The target is a bacterial UspA domain-containing protein: MTMKVLCPTDGTPHSMQAVVAAAELATKYGAALTICVVNVAHGGGRGPLIHHWSDAEAQKLLDDAVAVAGQNGQSDVHTAIVIDREAASGIVGYAETHQIDHIVMGTGDKRGLSRLVLGSVAADVAARAHCSVTIAR

The starting binder is a nanobody (VHH): QVQLVESGGGLVQPGGSLRLSCVDSRSIVSTFATNWYRQAPGKERELVAALFRSGSTDYADSVKGRFTISRDNAKNTVYLQMRDLKPEDTAVYYCNLGIIDPFEGIPWGQGTQVTVSS

In silico complex, binder last:
């Protein structure tokens, strides 16, 4: 069975470091790589439901990450945009339904903290996923 | 790859009720956001209701208080309960999941027709 690796991205430098690490992992293990964006949905109470990114913005995030993966040996990657209220929920949901064996993600960027502090999305994914999670630096 | 099937539409009088169903072939409605849209003749498709994995919901202003989205995980089904139907609710209703493959687009089904007339 081919190992399946998931790498969520949000376009930040930390998430692009995770794409590089995921591409290297997938190459070394002969794994299938999927890159995803969780487009978080906001509002909908008294105003319209809005997504964090437009369709064009979400597509560009994926295109940039696919280019990075290609530069690191992964030219045939799968992609997905997941709509959810929360990034961690979307990542875990995707991993469950697609039998992902390993999640590779960034540390998250908390301004003013240059130490190894795990961001809330990465922490939630690590706590909730039932597969291995690697935090790339 | 996911097939979504809408059903439960029909012809009703103003003030009537219908319950639409959305069933998916891979039993994933409980994992992703599920949305109902509608498209009236000559109009663009519009979001009517959303149900998120968390259980939170959102509605278009035009249907708030009259429509309820819900799911039954045992049946892998999402419902749109429509009450106090009005002629302006006449449309084809579609469901989809909040997961998109950008290279394949959104896999719309055939939808289910709702017609409200006396």

The site centers on a target strand running from Thr79 to Asp84, followed by Arg85. Beside it lies a helical surface that includes Ser89, Gly93, Tyr94, Glu96 and Thr97. The target also contributes helical Gln59 and Leu62, strand residues Ala41 and Leu49, and a loop containing Gly44 and Gly45. Residues are numbered sequentially along each chain, without an antibody numbering scheme. Every structure and binding outcome described here is computed rather than measured. Each mutant is compared with the parent, meaning the best design up to that point.

The replacement R53K, in CDR2, is disfavored by the calculation. Lysine keeps the positive charge but gives up the guanidinium group, which can donate hydrogen bonds in several directions. Neither the starting design nor the mutant is placed reliably on the target, so the result cannot be traced to a contact. Arg53 stays.

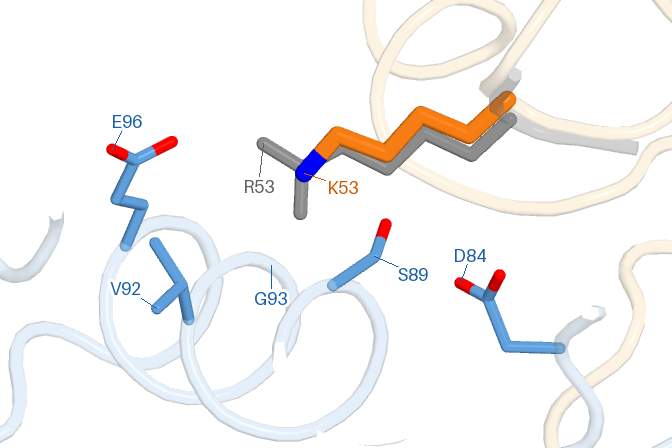
R53K is shown with the old side chain in gray, the new one in orange, and target Asp84, Ser89, Val92, Gly93 and Glu96 in blue. These views use one predicted model apiece and draw its polar contacts as dashes; only those that persist from model to model count as bonds in the text.

At the same position, R53L ranks lower than the parent. Leucine removes the charge and leaves a shorter, branched hydrocarbon. The binding mode is still uncertain, and all that can be said is that arginine is preferred to both alternatives.

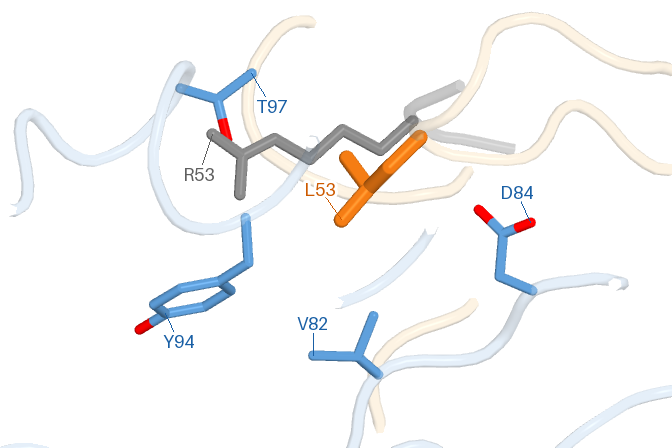
R53L is shown near target Val82, Asp84, Tyr94 and Thr97, with the old binder superimposed on the new pose.

The CDR3 mutant P102V comes out behind in the prediction. Valine is also small and nonpolar, but it lacks the ring with which proline restricts the backbone. The loop's shape may depend on that ring, although there is no dependable model of the complex against which to check this.

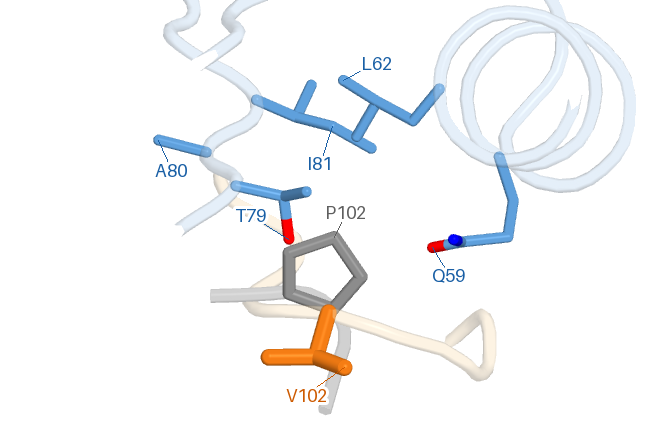
P102V is shown with target Gln59, Leu62, Thr79, Ala80 and Ile81.

F52Y, in CDR2, is predicted to diminish binding. The replacement adds only a hydroxyl, making the aromatic side chain longer and more polar at its tip. With the nanobody's placement unresolved, the cause of the penalty is unclear, and Phe52 is retained.

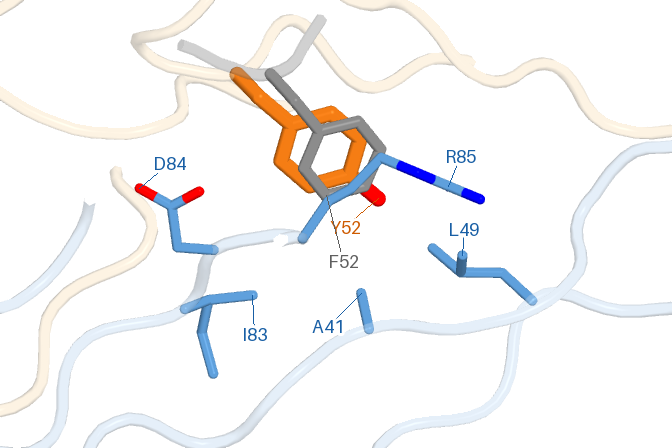
F52Y is shown among target Ala41, Leu49, Ile83, Asp84 and Arg85.

G98E, near the start of CDR3, is predicted to destabilize the complex. Glutamate brings bulk and negative charge to a position that has no side chain in the parent, and it narrows the range of backbone conformations. Any of these could matter, but neither model is certain enough to distinguish them.

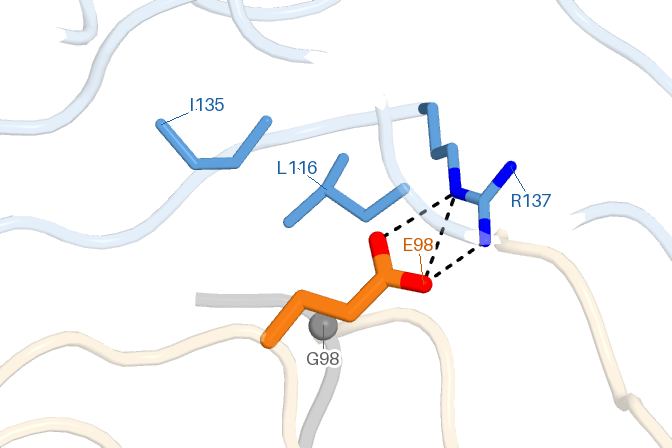
G98E is shown near target Leu116, Ile135 and Arg137, with the old binder superimposed on the new pose.

In CDR1, I28S ranks lower than the parent. A sizable hydrophobic side chain gives way to a small polar one. The loss of nonpolar surface is a plausible cause, though this is an inference from chemistry alone, as neither design docks convincingly.

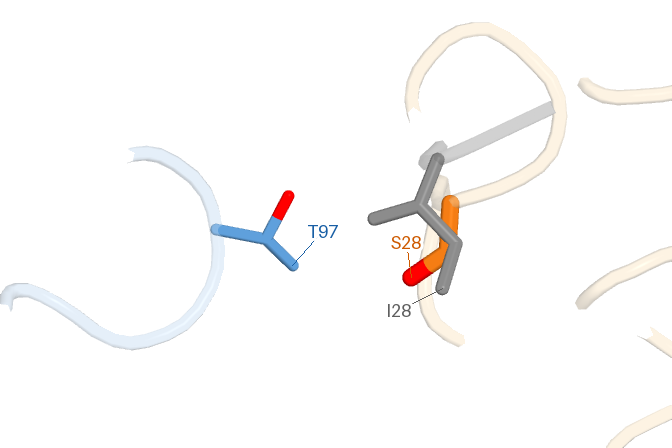
I28S is shown with target Thr97.

The calculation disfavors Y59Q, in CDR2. Glutamine can still form hydrogen bonds, but it puts a flexible chain in place of a flat aromatic ring. No trustworthy contacts are available to explain the outcome, and Tyr59 is kept.

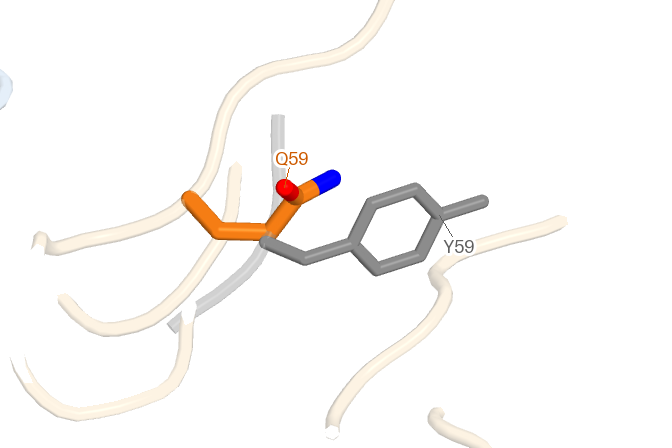
Y59Q is shown alone, with no target residue near enough to be drawn.

D101H, in CDR3, comes out behind in the prediction. It exchanges a compact carboxylate for a larger, mostly neutral imidazole ring. The orientation on the target is again too uncertain to interpret, and the starting design remains the parent.

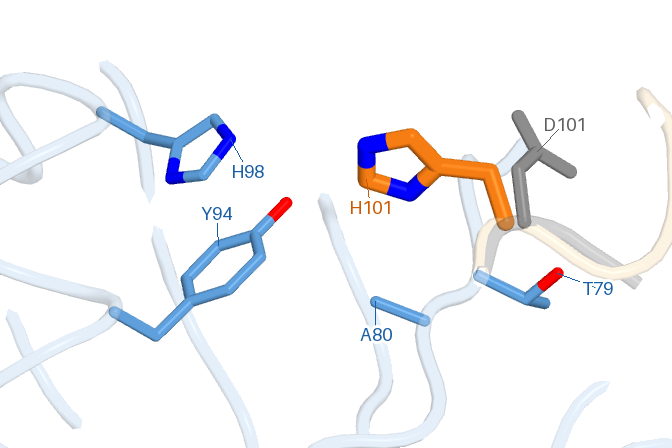
D101H is shown with target Thr79, Ala80, Tyr94 and His98.

The CDR1 replacement I28L is predicted to boost binding by a large margin. Whereas the parent has no well-defined binding mode, the mutant settles onto the site, with Leu28 resting against Thr97 of the target helix. Leucine and isoleucine have the same size and similar hydrophobicity, but leucine branches one carbon farther from the backbone. Together with the serine result, this suggests that the position needs a nonpolar side chain of a particular shape, perhaps to fit against the threonine methyl group. So small a contact may not account for the whole gain, which accompanies a firmer prediction of the entire interface. The I28L mutant becomes the parent.

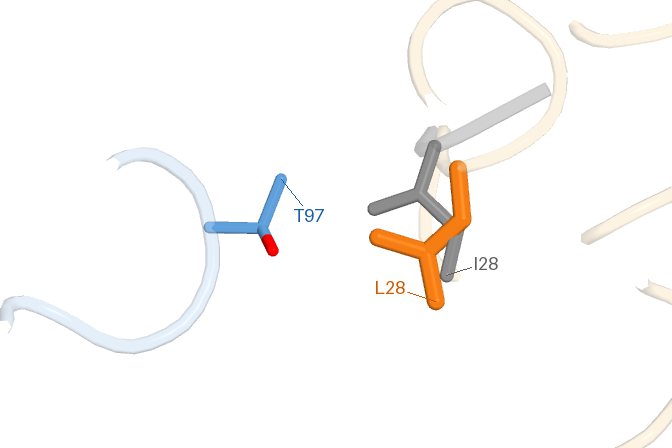
I28L is shown with target Thr97.

I100V, in CDR3, ranks about level with the parent. Both isoleucine and valine form a main-chain hydrogen bond with the backbone of target Ile81, in the central strand. That bond does not involve the side chain, and valine keeps the β-branching that suits an extended backbone, which may be why the missing carbon makes little difference. The parent keeps Ile100.

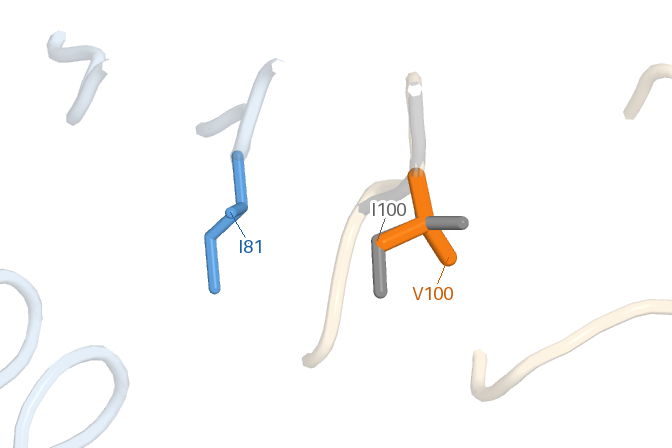
I100V is shown with target Ile81.

F52W, in CDR2, is predicted to destabilize the complex. In the parent, Phe52 lies against target Ala41, Leu49, Asp84 and Arg85. Tryptophan keeps these partners and also reaches target Ile83. Elsewhere, however, binder Ser56 loses its hydrogen bond to target Arg85, and binder Ile99 no longer rests on target Val82. The larger ring probably fits only by shifting other parts of the interface, so that added local contact comes at a net cost. Phenylalanine, which is also preferred to tyrosine, stays.

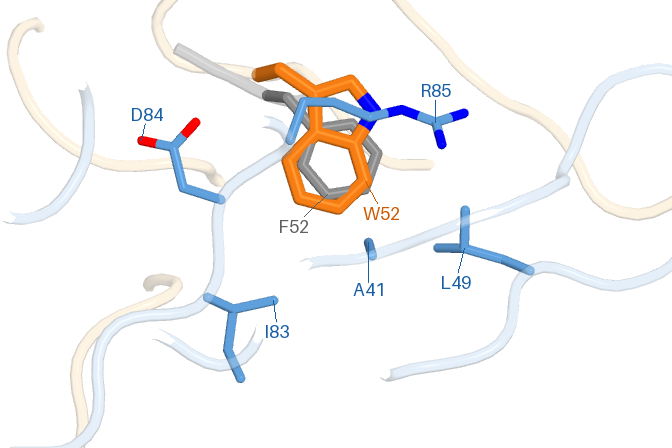
F52W is shown among target Ala41, Leu49, Ile83, Asp84 and Arg85.

The CDR2 mutant D58S comes out ahead in the prediction. Asp58 sits against target Gly44 and Leu49 and forms a salt bridge with target Arg85. Serine keeps the packing and gives up the salt bridge. Binder Leu47 also loses contact with target Leu49, and the hydrogen bond from binder Lys64 moves from the backbone of target Gly44 to that of Gly45. These changes are mostly losses and do not explain the gain. One possibility is that a small neutral side chain is easier to accommodate beside the target leucine, since a carboxylate is costly to remove from water and a salt bridge does not always repay that cost. The parent now carries both I28L and D58S.

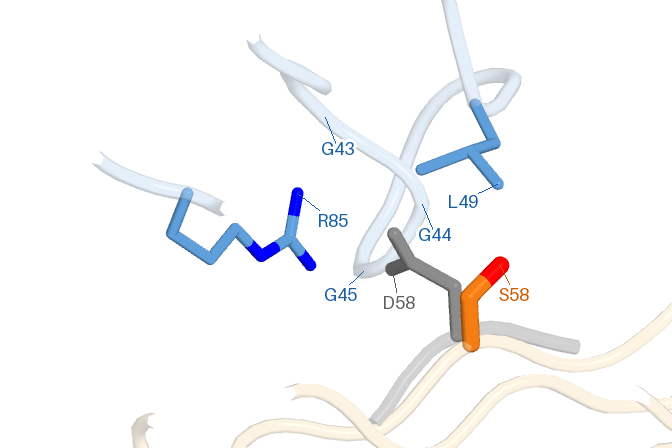
D58S is shown with target Gly43, Gly44, Gly45, Leu49 and Arg85.

A33Y, in CDR1, is strongly disfavored by the calculation. Ala33 only grazes target Ile83, which might suggest a gap that a larger residue could fill. With tyrosine, though, the nanobody can no longer be placed with confidence. The space probably admits a methyl group but not a phenol ring, so a light contact need not imply spare room. Ala33 is retained.

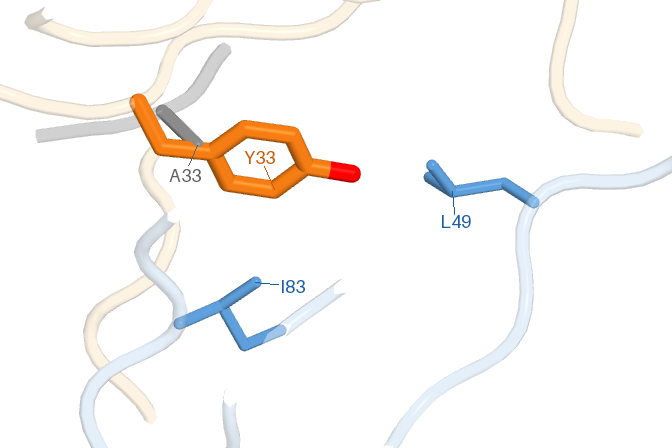
A33Y is shown with target Leu49 and Ile83.

In CDR3, D101N ranks far lower than the parent. Asp101 forms a hydrogen bond with target Thr79, whereas asparagine makes only marginal contact there, and the packing of binder Ile99 against target Val82 is lost as well. The two side chains have nearly the same shape, but the amide is uncharged and a weaker hydrogen-bond acceptor. The carboxylate may therefore help hold this stretch of CDR3 against the target strand, a reading consistent with the earlier histidine result. Asp101 stays.

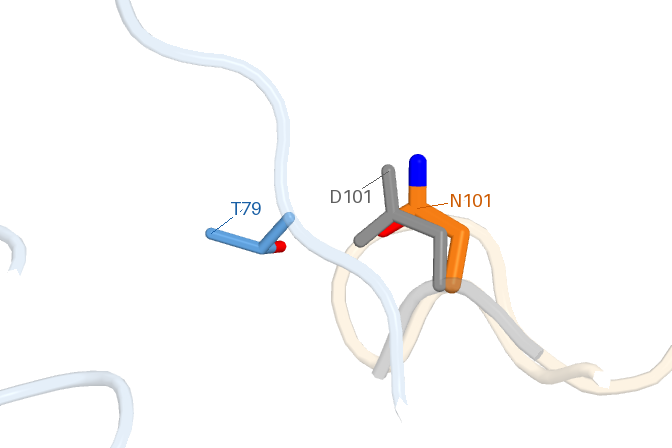
D101N is shown with target Thr79.

P102W is predicted to diminish binding sharply. In the parent, Pro102 nestles against Gln59 and Leu62 of a target helix and Ile81 of the strand, while the mutant has no reliable binding mode. Proline appears to supply both a compact nonpolar surface and a constrained backbone. Tryptophan is much bulkier, and the earlier result with valine suggests that small size alone is not enough either. The parent is unchanged.

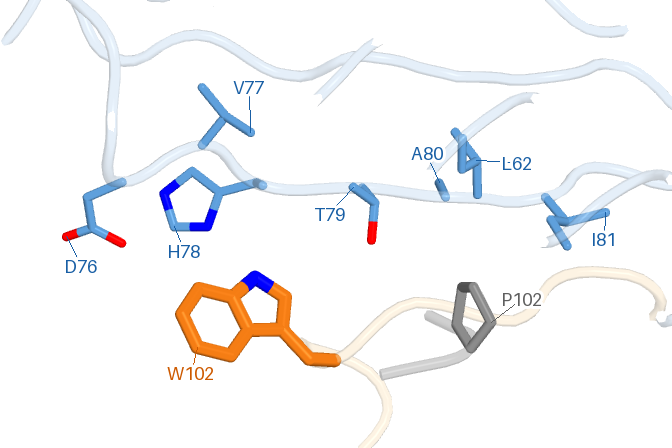
P102W is shown near target Leu62 and Asp76 through Ile81, with the mutant superimposed on the parent's pose.

The CDR3 mutant I100L comes out far behind in the prediction. Ile100 is hydrogen-bonded through its backbone to target Ile81, but with leucine the complex loses its defined arrangement. Because valine is tolerated here, the likely requirement is β-branching, which would favor the extended conformation needed to pair with the target strand. The same exchange of isoleucine for leucine thus has opposite predicted effects at positions 28 and 100, and this one is not kept.

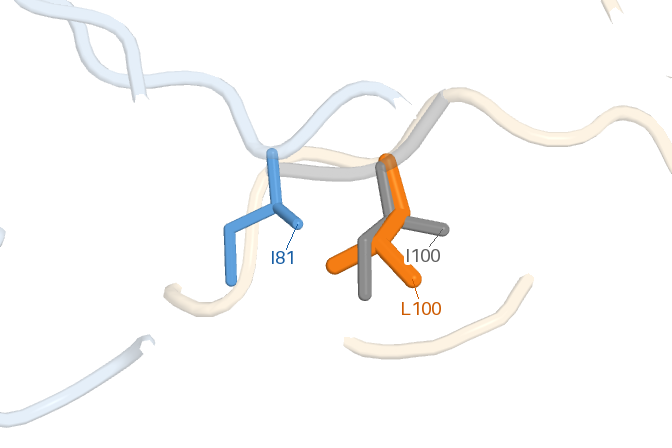
I100L is shown with target Ile81.

The best design overall carries I28L and D58S and ranks far higher than the starting nanobody, with an interface predicted at moderate confidence. Its sequence is: QVQLVESGGGLVQPGGSLRLSCVDSRSLVSTFATNWYRQAPGKERELVAALFRSGSTSYADSVKGRFTISRDNAKNTVYLQMRDLKPEDTAVYYCNLGIIDPFEGIPWGQGTQVTVSS

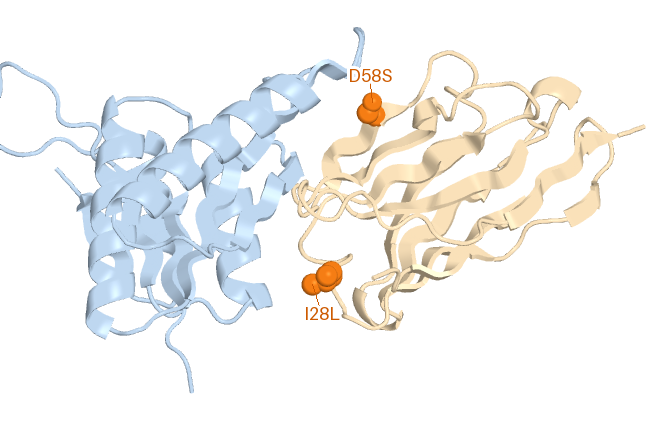
The whole final complex is shown with the target in pale blue, the binder in pale orange, and the Leu28 and Ser58 side chains as orange spheres.

The predictions favor a binder whose CDR3 runs along the target's central strand, with Gly98 and Ile100 bonded backbone to backbone with target Ile83 and Ile81. They prefer glycine at 98, a β-branched residue at 100, aspartate at 101 to engage target Thr79, and proline at 102 against target Gln59, Leu62 and Ile81. Binder Ile99 adds packing on target Val82 and Tyr94, and binder Phe103 on target Thr79, although neither position is varied here.

In CDR1, the calculation favors leucine at 28 against target Thr97 and a small residue at 33, while binder Thr31 and Phe32 cover the helix around target Gly93. In CDR2, it favors phenylalanine at 52 against target Ala41, Leu49 and Arg85, and small, neutral serine over aspartate at 58. Arginine is preferred at 53, where in the final model it forms a hydrogen bond with target Ser89 and a salt bridge with target Glu96, despite the like charge of target Arg128 nearby. The changes to avoid, according to the predictions, are added bulk at 33, 52, 98 or 102, serine at 28, leucine at 100, and the loss of binder Arg53, Tyr59, the Asp101 carboxylate or the Pro102 ring.